The target is the LRR receptor-like serine/threonine-protein kinase FEI 2.

Target sequence (possibly a single domain): MSSLFGNFQWPLLQCILLLCTLAKEIRTLSPDGQALVNFRTAILSSDGVIQQWRPEDPDPCGWKGVKCDPKSKRVISLSLPGHKLSGSISPDIGKLDQLQFLALHDNNFYGTIPSDIGNCTYLGSLFLQGNYLSGLIPSELGNISELENLDLSSNSLSGSIPPSLGKLNKLVLL

Starting nanobody binder, numbered sequentially along the chain: DVQLQESGGGLVQAGGSLRLSCAASGSIDDFDLMGWWRQAPGKEREFVARIFSEGTKDLADSVKGRFTISIDSAENTLALQMNRLKPEDTAVYYCFAWARGQYWGQGTQVTVSS

The two are predicted to dock like this:
Amino acid sequence: MSSLFGNFQWPLLQCILLLCTLAKEIRTLSPDGQALVNFRTAILSSDGVIQQWRPEDPDPCGWKGVKCDPKSKRVISLSLPGHKLSGSISPDIGKLDQLQFLALHDNNFYGTIPSDIGNCTYLGSLFLQGNYLSGLIPSELGNISELENLDLSSNSLSGSIPPSLGKLNKLVLL
Amino acid sequence: DVQLQESGGGLVQAGGSLRLSCAASGSIDDFDLMGWWRQAPGKEREFVARIFSEGTKDLADSVKGRFTISIDSAENTLALQMNRLKPEDTAVYYCFAWARGQYWGQGTQVTVSS
Repeated sequence: MSSLFGNFQWPLLQCILLLCTLAKEIRTLSPDGQALVNFRTAILSSDGVIQQWRPEDPDPCGWKGVKCDPKSKRVISLSLPGHKLSGSISPDIGKLDQLQFLALHDNNFYGTIPSDIGNCTYLGSLFLQGNYLSGLIPSELGNISELENLDLSSNSLSGSIPPSLGKLNKLVLL
Repeated sequence: DVQLQESGGGLVQAGGSLRLSCAASGSIDDFDLMGWWRQAPGKEREFVARIFSEGTKDLADSVKGRFTISIDSAENTLALQMNRLKPEDTAVYYCFAWARGQYWGQGTQVTVSS
């Protein structure tokens, strides 16, 4: 059994693994880039800013509104204020778990603030003011211990501020 | 590693004007956000004004119409023009920047006398 496998499977397996690796490098957008592509699919209209995002790129770090850590190439900032973005905020924003700055203010976003944003535990600044966001403020914002700047004003949010935000010692709520 | 240095604070009579300046060690064109916060004795630090990299400006309701925030990219400085000052504006004013994390200046004292 093992000698038959060893004699002629290892060279072929190595070639297959190499081809899969090369194909991945040539055609595979990073996980953060894929999350941003999914974020874009929830946007129904805009001034065209996100059409600059090319899914064939290996990472999103040259995309308008996107900043990456230069070493890790992970997305650390997404800023697209004032671009007439209309649609919902995709839950896939929560897959950008190295995100430190998010500004989507002064657009036409509707729907709810996805609870998945609580997965962005390094987020220090969140600016969503000046949209048509509705529903409750998700209690999962309390999971973002580094959150310092939060602006949700000028929306259609309902209910009270979740008690979980009271444990954010660095927070300055506007 | 960003360092911020405020200047322009001082003592001024009520109704007067001051201009605060904040010099940055890194290029402010690379920042996501800059702004001013203040802290009066015995109070929590409070927002005053901010400017986002795309040019959107926000001011606290208490200073709207009296304060103006601006960036001079050529001088690499953030400015706060403060007009019609009130005794309630007395505080230490801190320059703030978000550039892959937050940075604060050491603060400059503004004292408004009646």

All structures and effects on binding described here are computed, not measured.

## Trial 1: R100W

In the binder's CDR3, Arg100 forms a salt bridge with target Asp69 and rests against Ile76. The prediction is that R100W strengthens binding, and it is carried forward. Trp100 lies against target Lys67, while binder Trp98 gains contact with target Ile76 and Ser77 and loses Gly124. An aromatic ring beside the long lysine side chain, together with the altered Trp98 packing, may outweigh the lost salt bridge.

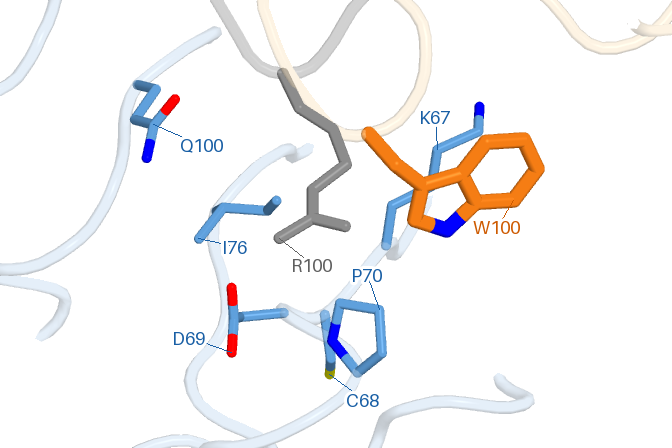
R100W is shown near target Lys67, Asp69 and Ile76, with the old side chain gray, the new one orange and target residues blue. The close-ups each come from a single predicted structure, whose polar contacts are dashed; the discussion ignores those that don't recur across predictions.

## Trial 2: F52G

Binder Phe52, in CDR2, sits against target His105 and Phe127. With F52G, the binder's modelled hold loosens sharply relative to the best design so far. The variant cannot be placed reliably on the target. Glycine removes the whole side chain, which probably leaves a gap beside these target rings.

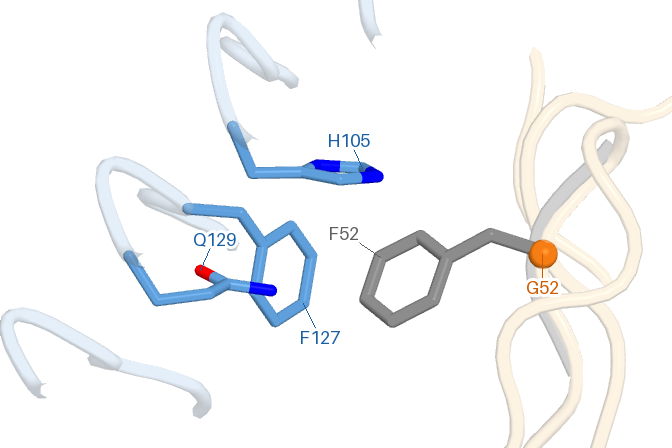
F52G is laid onto the earlier design's pose beside target His105, Phe127 and Gln129.

## Trial 3: F52T

This replacement puts a small, polar threonine where binder Phe52 meets target His105 and Phe127. Under F52T, interaction with the target is predicted to be strongly disfavoured. No dependable binding geometry emerges. Threonine is presumably too short to supply the broad contact of a phenyl ring.

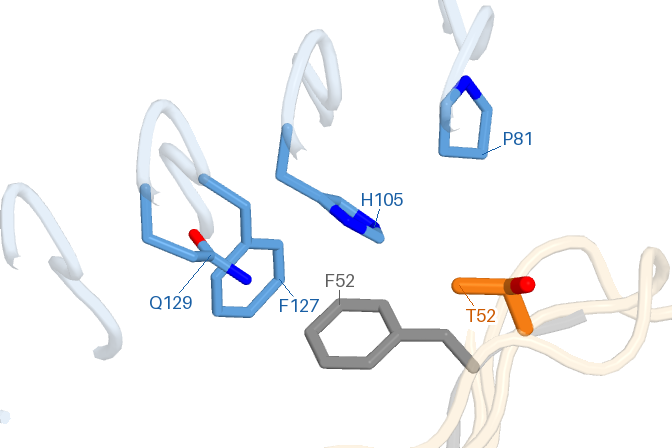
F52T is shown with target Pro81, His105, Phe127 and Gln129.

## Trial 4: D32G

Asp32, in the binder's CDR1, makes a salt bridge with target Lys67, hydrogen-bonds to Ser77 and contacts Phe101. D32G is expected to weaken binding greatly. The arrangement of the complex becomes uncertain, probably because glycine offers neither the charge nor the side-chain hydrogen bond that anchors this loop.

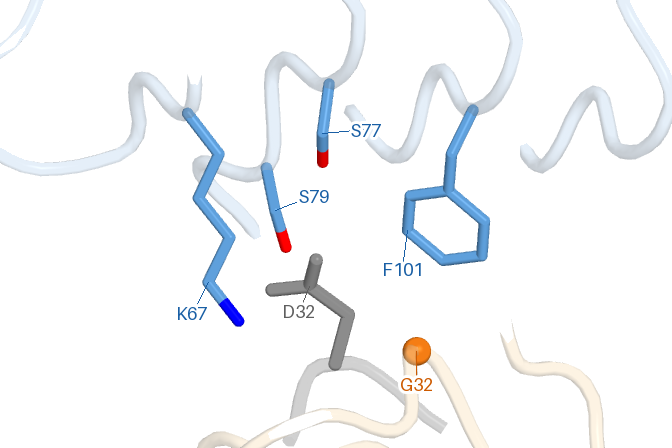
D32G is shown among target Lys67, Ser77, Ser79 and Phe101.

## Trial 5: L33I

Binder Leu33, also in CDR1, nestles against target Phe101 and Phe127. With L33I, the computed hold on the target becomes much looser. The model settles on no trustworthy placement. Because isoleucine matches leucine in size and hydrophobicity, shape is the likely cause: branching nearer the backbone may fit poorly against the rings.

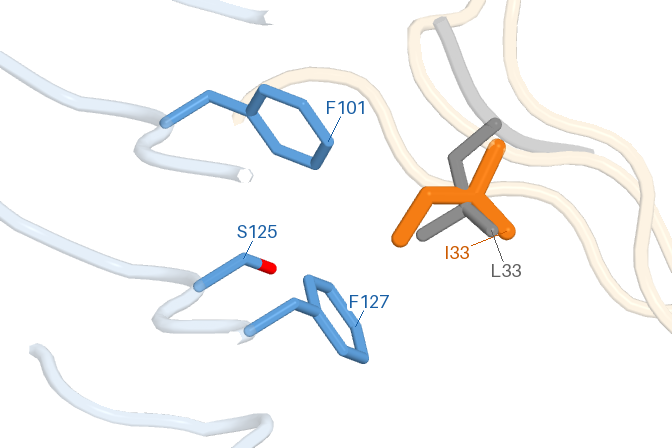
L33I is shown beside target Phe101, Ser125 and Phe127.

## Trial 6: W100D

In the best design so far, Trp100 of CDR3 lies against target Lys67. Under W100D, the interaction is predicted to be disfavoured. Asp100 only grazes target Ile76 and Gln100, although binder Ala99 gains a backbone hydrogen bond to Lys67. The aspartate makes no salt bridge with that lysine, and the new hydrogen bond apparently does not compensate for the missing ring.

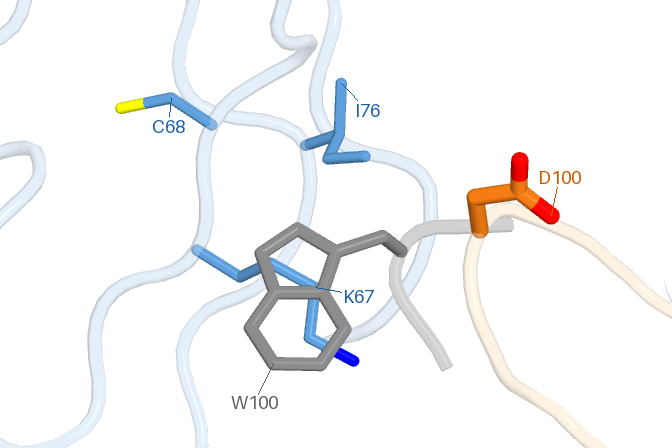
W100D is shown with target Lys67, Cys68 and Ile76.

## Trial 7: F52R

A long, positively charged arginine replaces binder Phe52, which contacts target His105 and Phe127. The calculation suggests that F52R weakens binding severely. It yields no reliable complex from which to read new contacts. Taken with the glycine and threonine variants, this suggests that the site needs a flat, nonpolar surface and that bulk alone is insufficient.

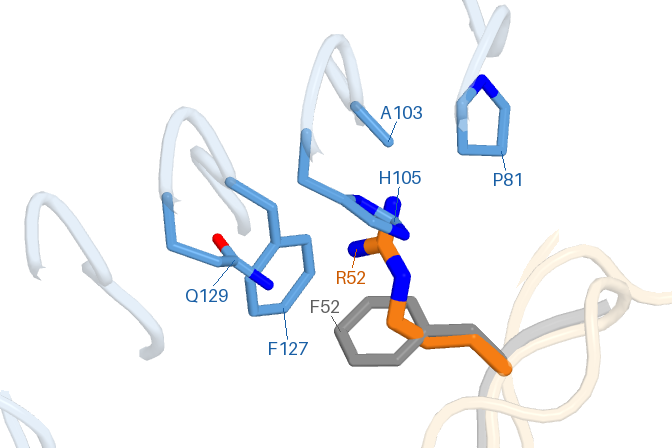
F52R is laid onto the earlier design's pose near target Ala103, His105 and Phe127.

## Trial 8: D32Y

Tyrosine replaces binder Asp32, the partner of target Lys67, Ser77 and Phe101. With D32Y, the predicted hold loosens markedly. The binder's position on the target is left unresolved. Since both glycine and tyrosine fare badly, the site probably depends on a compact, negatively charged group.

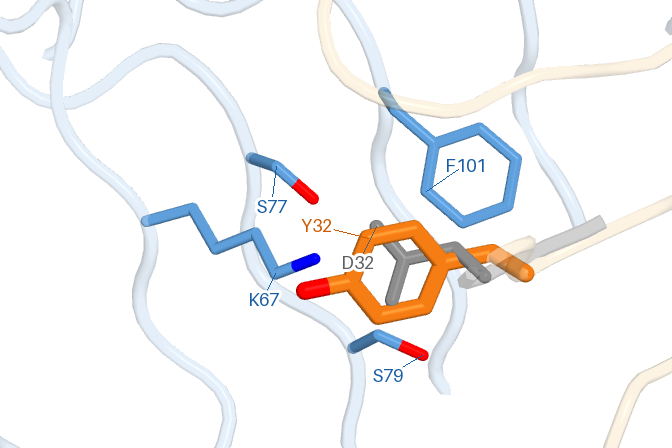
D32Y is shown among target Lys67, Ser77, Ser79 and Phe101.

## Trial 9: L33Y

This replacement introduces an aromatic ring where binder Leu33 touches target Phe101 and Phe127. Under L33Y, the modelled interaction is heavily disfavoured. No well-defined complex is obtained. Tyrosine may be too large here, which, like the isoleucine result, points to a space closely matched to leucine.

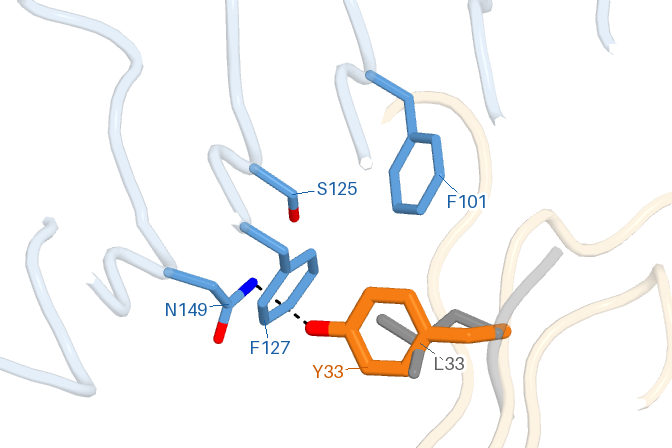
L33Y is shown with target Phe101, Ser125, Phe127 and Asn149.

## Trial 10: D58K

Binder Asp58, in CDR2, lies close to target Asp151, which is also negatively charged. The prediction is that D58K strengthens binding, and it joins R100W in the best design so far. Lys58 forms a salt bridge with Asp151 and a hydrogen bond to the backbone of target Leu174, while binder framework residue Trp37 loses contact with target Val172. Turning repulsion into attraction is the likely source of the gain.

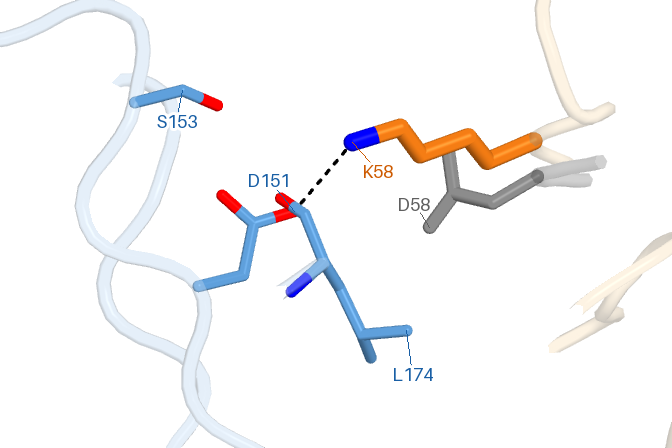
D58K is shown beside target Asp151, Ser153 and Leu174.

## Trial 11: R50L

Arg50, in the binder's CDR2, leans on target Phe127 and forms a salt bridge with Asp151. With R50L, the binder's hold is expected to loosen. Leu50 keeps the Phe127 contact but cannot pair with the aspartate. The arginine's charge therefore seems to matter even with binder Lys58 present.

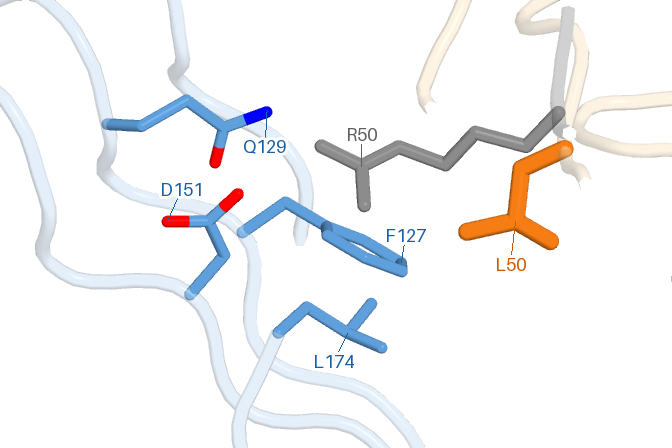
R50L is shown with target Phe127, Gln129 and Asp151.

## Trial 12: W100Y

Tyrosine replaces binder Trp100, whose ring rests on target Lys67. Under W100Y, the predicted interaction is essentially unaffected, and tryptophan is retained. Tyr100 contacts target Lys67, Cys68 and Ile76, and binder Trp37 again meets target Val172. Either aromatic ring appears to serve, and the added contacts bring no clear advantage.

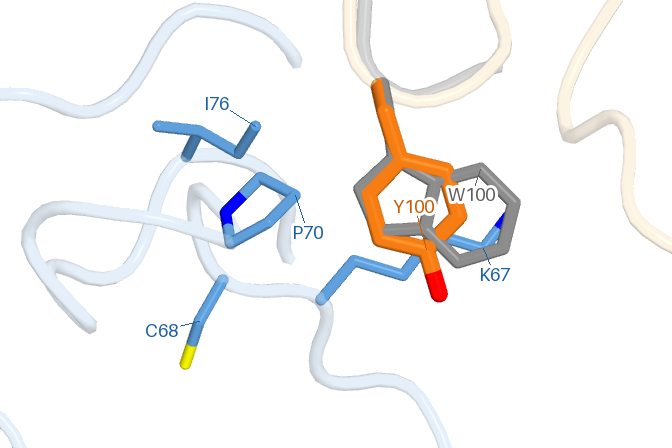
W100Y is shown near target Lys67, Cys68 and Ile76.

## Trial 13: Q102R

Binder Gln102, in CDR3, makes only marginal contact with target Glu148. Q102R is computed to strengthen binding, and it is carried forward with R100W and D58K. Arg102 forms a salt bridge with Glu148, while binder Trp98 leaves target Ser77 and gains Gly124 and Ser125. The longer, positive side chain probably helps by reaching the glutamate, and the Trp98 packing may also contribute.

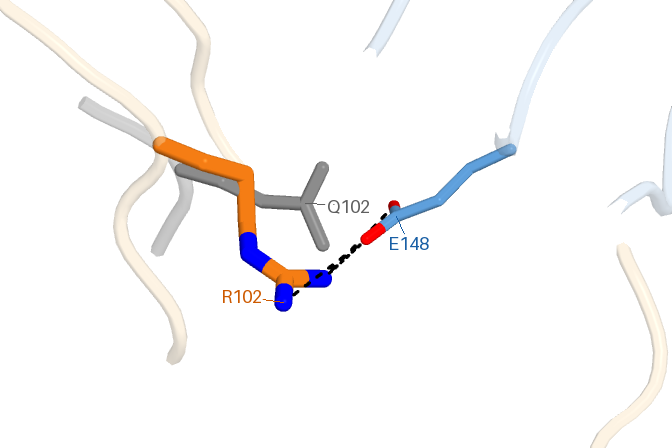
Q102R is shown beside target Glu148.

## Trial 14: W98D

In the best design so far, Trp98 of CDR3 covers target Gln100, Phe101, Gly124 and Ser125. With W98D, the modelled hold slackens greatly. Asp98 still touches Phe101 and hydrogen-bonds to Ser125. Binder Phe52 gains contact with Phe101, and binder Arg102 gains contact with Gly124 and a hydrogen bond to the backbone of target Glu146. Binder Glu54 loses both its hydrogen bond to target His105 and its proximity to the like-charged Asp106. These adjustments apparently cannot replace the broad surface of tryptophan.

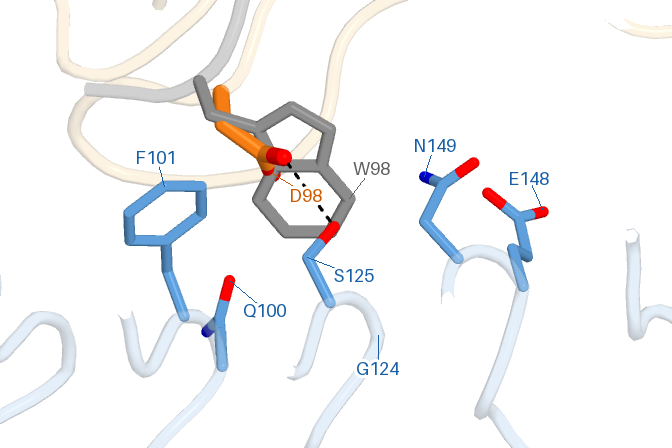
W98D is shown among target Gln100, Phe101, Gly124 and Ser125.

## Trial 15: W98V

A small, hydrophobic valine replaces binder Trp98 over target Gln100, Phe101, Gly124 and Ser125. Under W98V, the interaction is expected to be strongly disfavoured. Val98 reaches only Phe101, and binder Glu54 again loses its hydrogen bond to target His105. Small side chains fare poorly whether charged or nonpolar, so the extent of the ring probably matters.

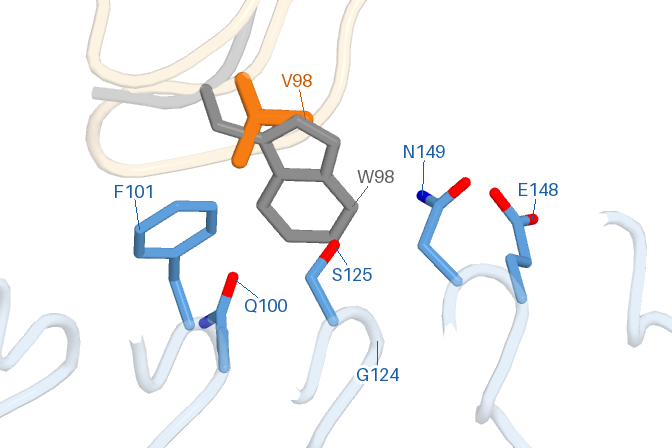
W98V is shown with target Gln100, Phe101, Gly124 and Ser125.

## Trial 16: R102I

Binder Arg102, which forms the salt bridge with target Glu148, becomes isoleucine. The prediction is that R102I weakens binding greatly. Ile102 scarcely reaches Glu148. Binder Trp98 trades target Gly124 and Ser125 for Ile76 and Ser77, and binder Asp32 loses its packing against target Lys67. As the glutamine comparison also suggests, a positive charge seems to suit this position better than a neutral side chain.

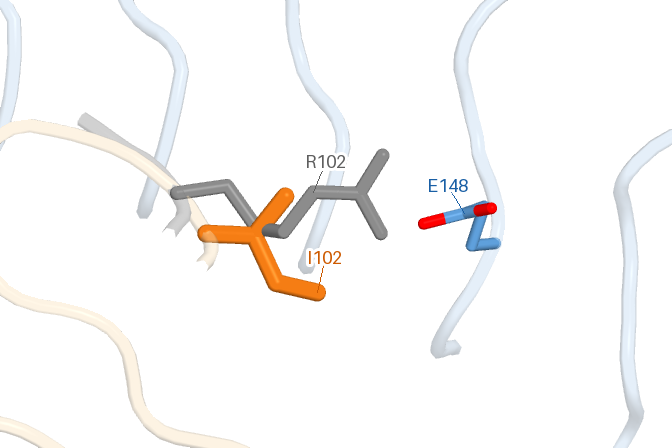
R102I is shown beside target Glu148.

## Trial 17: D30E

Binder Asp30, in CDR1, hydrogen-bonds to target Lys67 through its backbone. With D30E, the predicted hold is about the same, and aspartate is retained. Glu30 makes the same bond, which probably explains why a longer side chain has little effect.

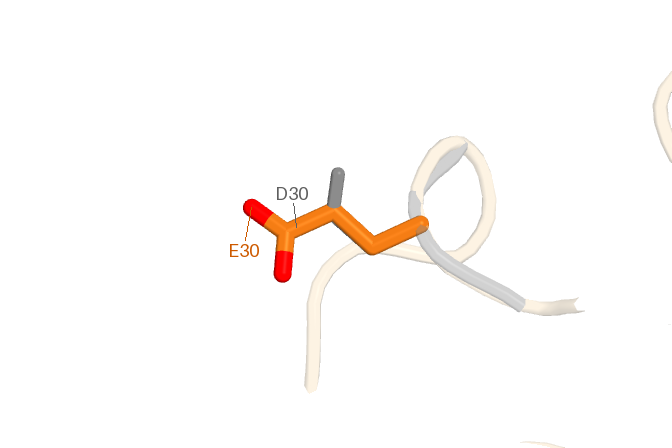
D30E is shown with no target residue close enough to be drawn.

## The resulting design and the target's preferences

The best design overall carries R100W, D58K and Q102R. It is predicted to bind far better than the starting nanobody, and its interface is modelled with confidence.

Final sequence: DVQLQESGGGLVQAGGSLRLSCAASGSIDDFDLMGWWRQAPGKEREFVARIFSEGTKKLADSVKGRFTISIDSAENTLALQMNRLKPEDTAVYYCFAWAWGRYWGQGTQVTVSS

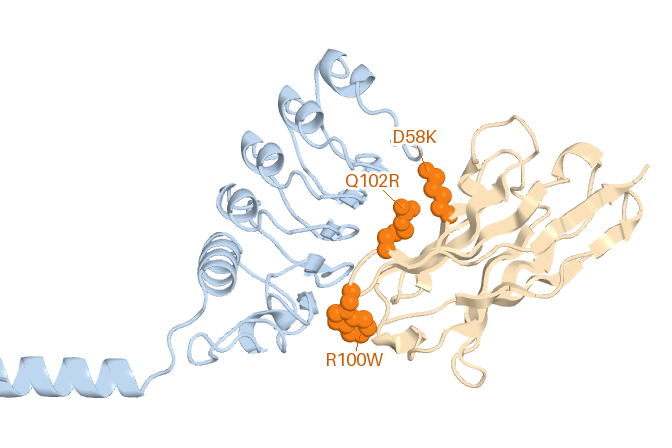
The whole final complex is shown with the target pale blue, the binder pale orange and the side chains that differ from the start as orange spheres.

The predictions favour a binder that covers the target's exposed strand residues Phe101 and Phe127 with closely fitting nonpolar side chains. Binder Leu33 contacts both rings, Phe52 spans target Phe127 and His105, and Trp98 extends from target Gln100 and Phe101 to Gly124 and Ser125. Every replacement tried at these binder positions brings a large predicted loss, even that of leucine by isoleucine.

Around this core, the predictions favour complementary charges: binder Asp32 facing target Lys67 and Ser77, Arg50 facing target Asp151, and Arg102 facing target Glu148. Lysine is preferred to aspartate at binder position 58, although its salt bridge is not evident in the final complex, so relief of repulsion may be part of its value. Binder position 100 does best with tryptophan or tyrosine against target Lys67, while position 30 contacts the target through its backbone and accepts either acidic residue.

On these predictions, the changes to avoid in the binder are removing the ring at 52, 98 or 100, reshaping Leu33, neutralising 32, 50 or 102, and placing a negative charge at 58 beside target Asp151.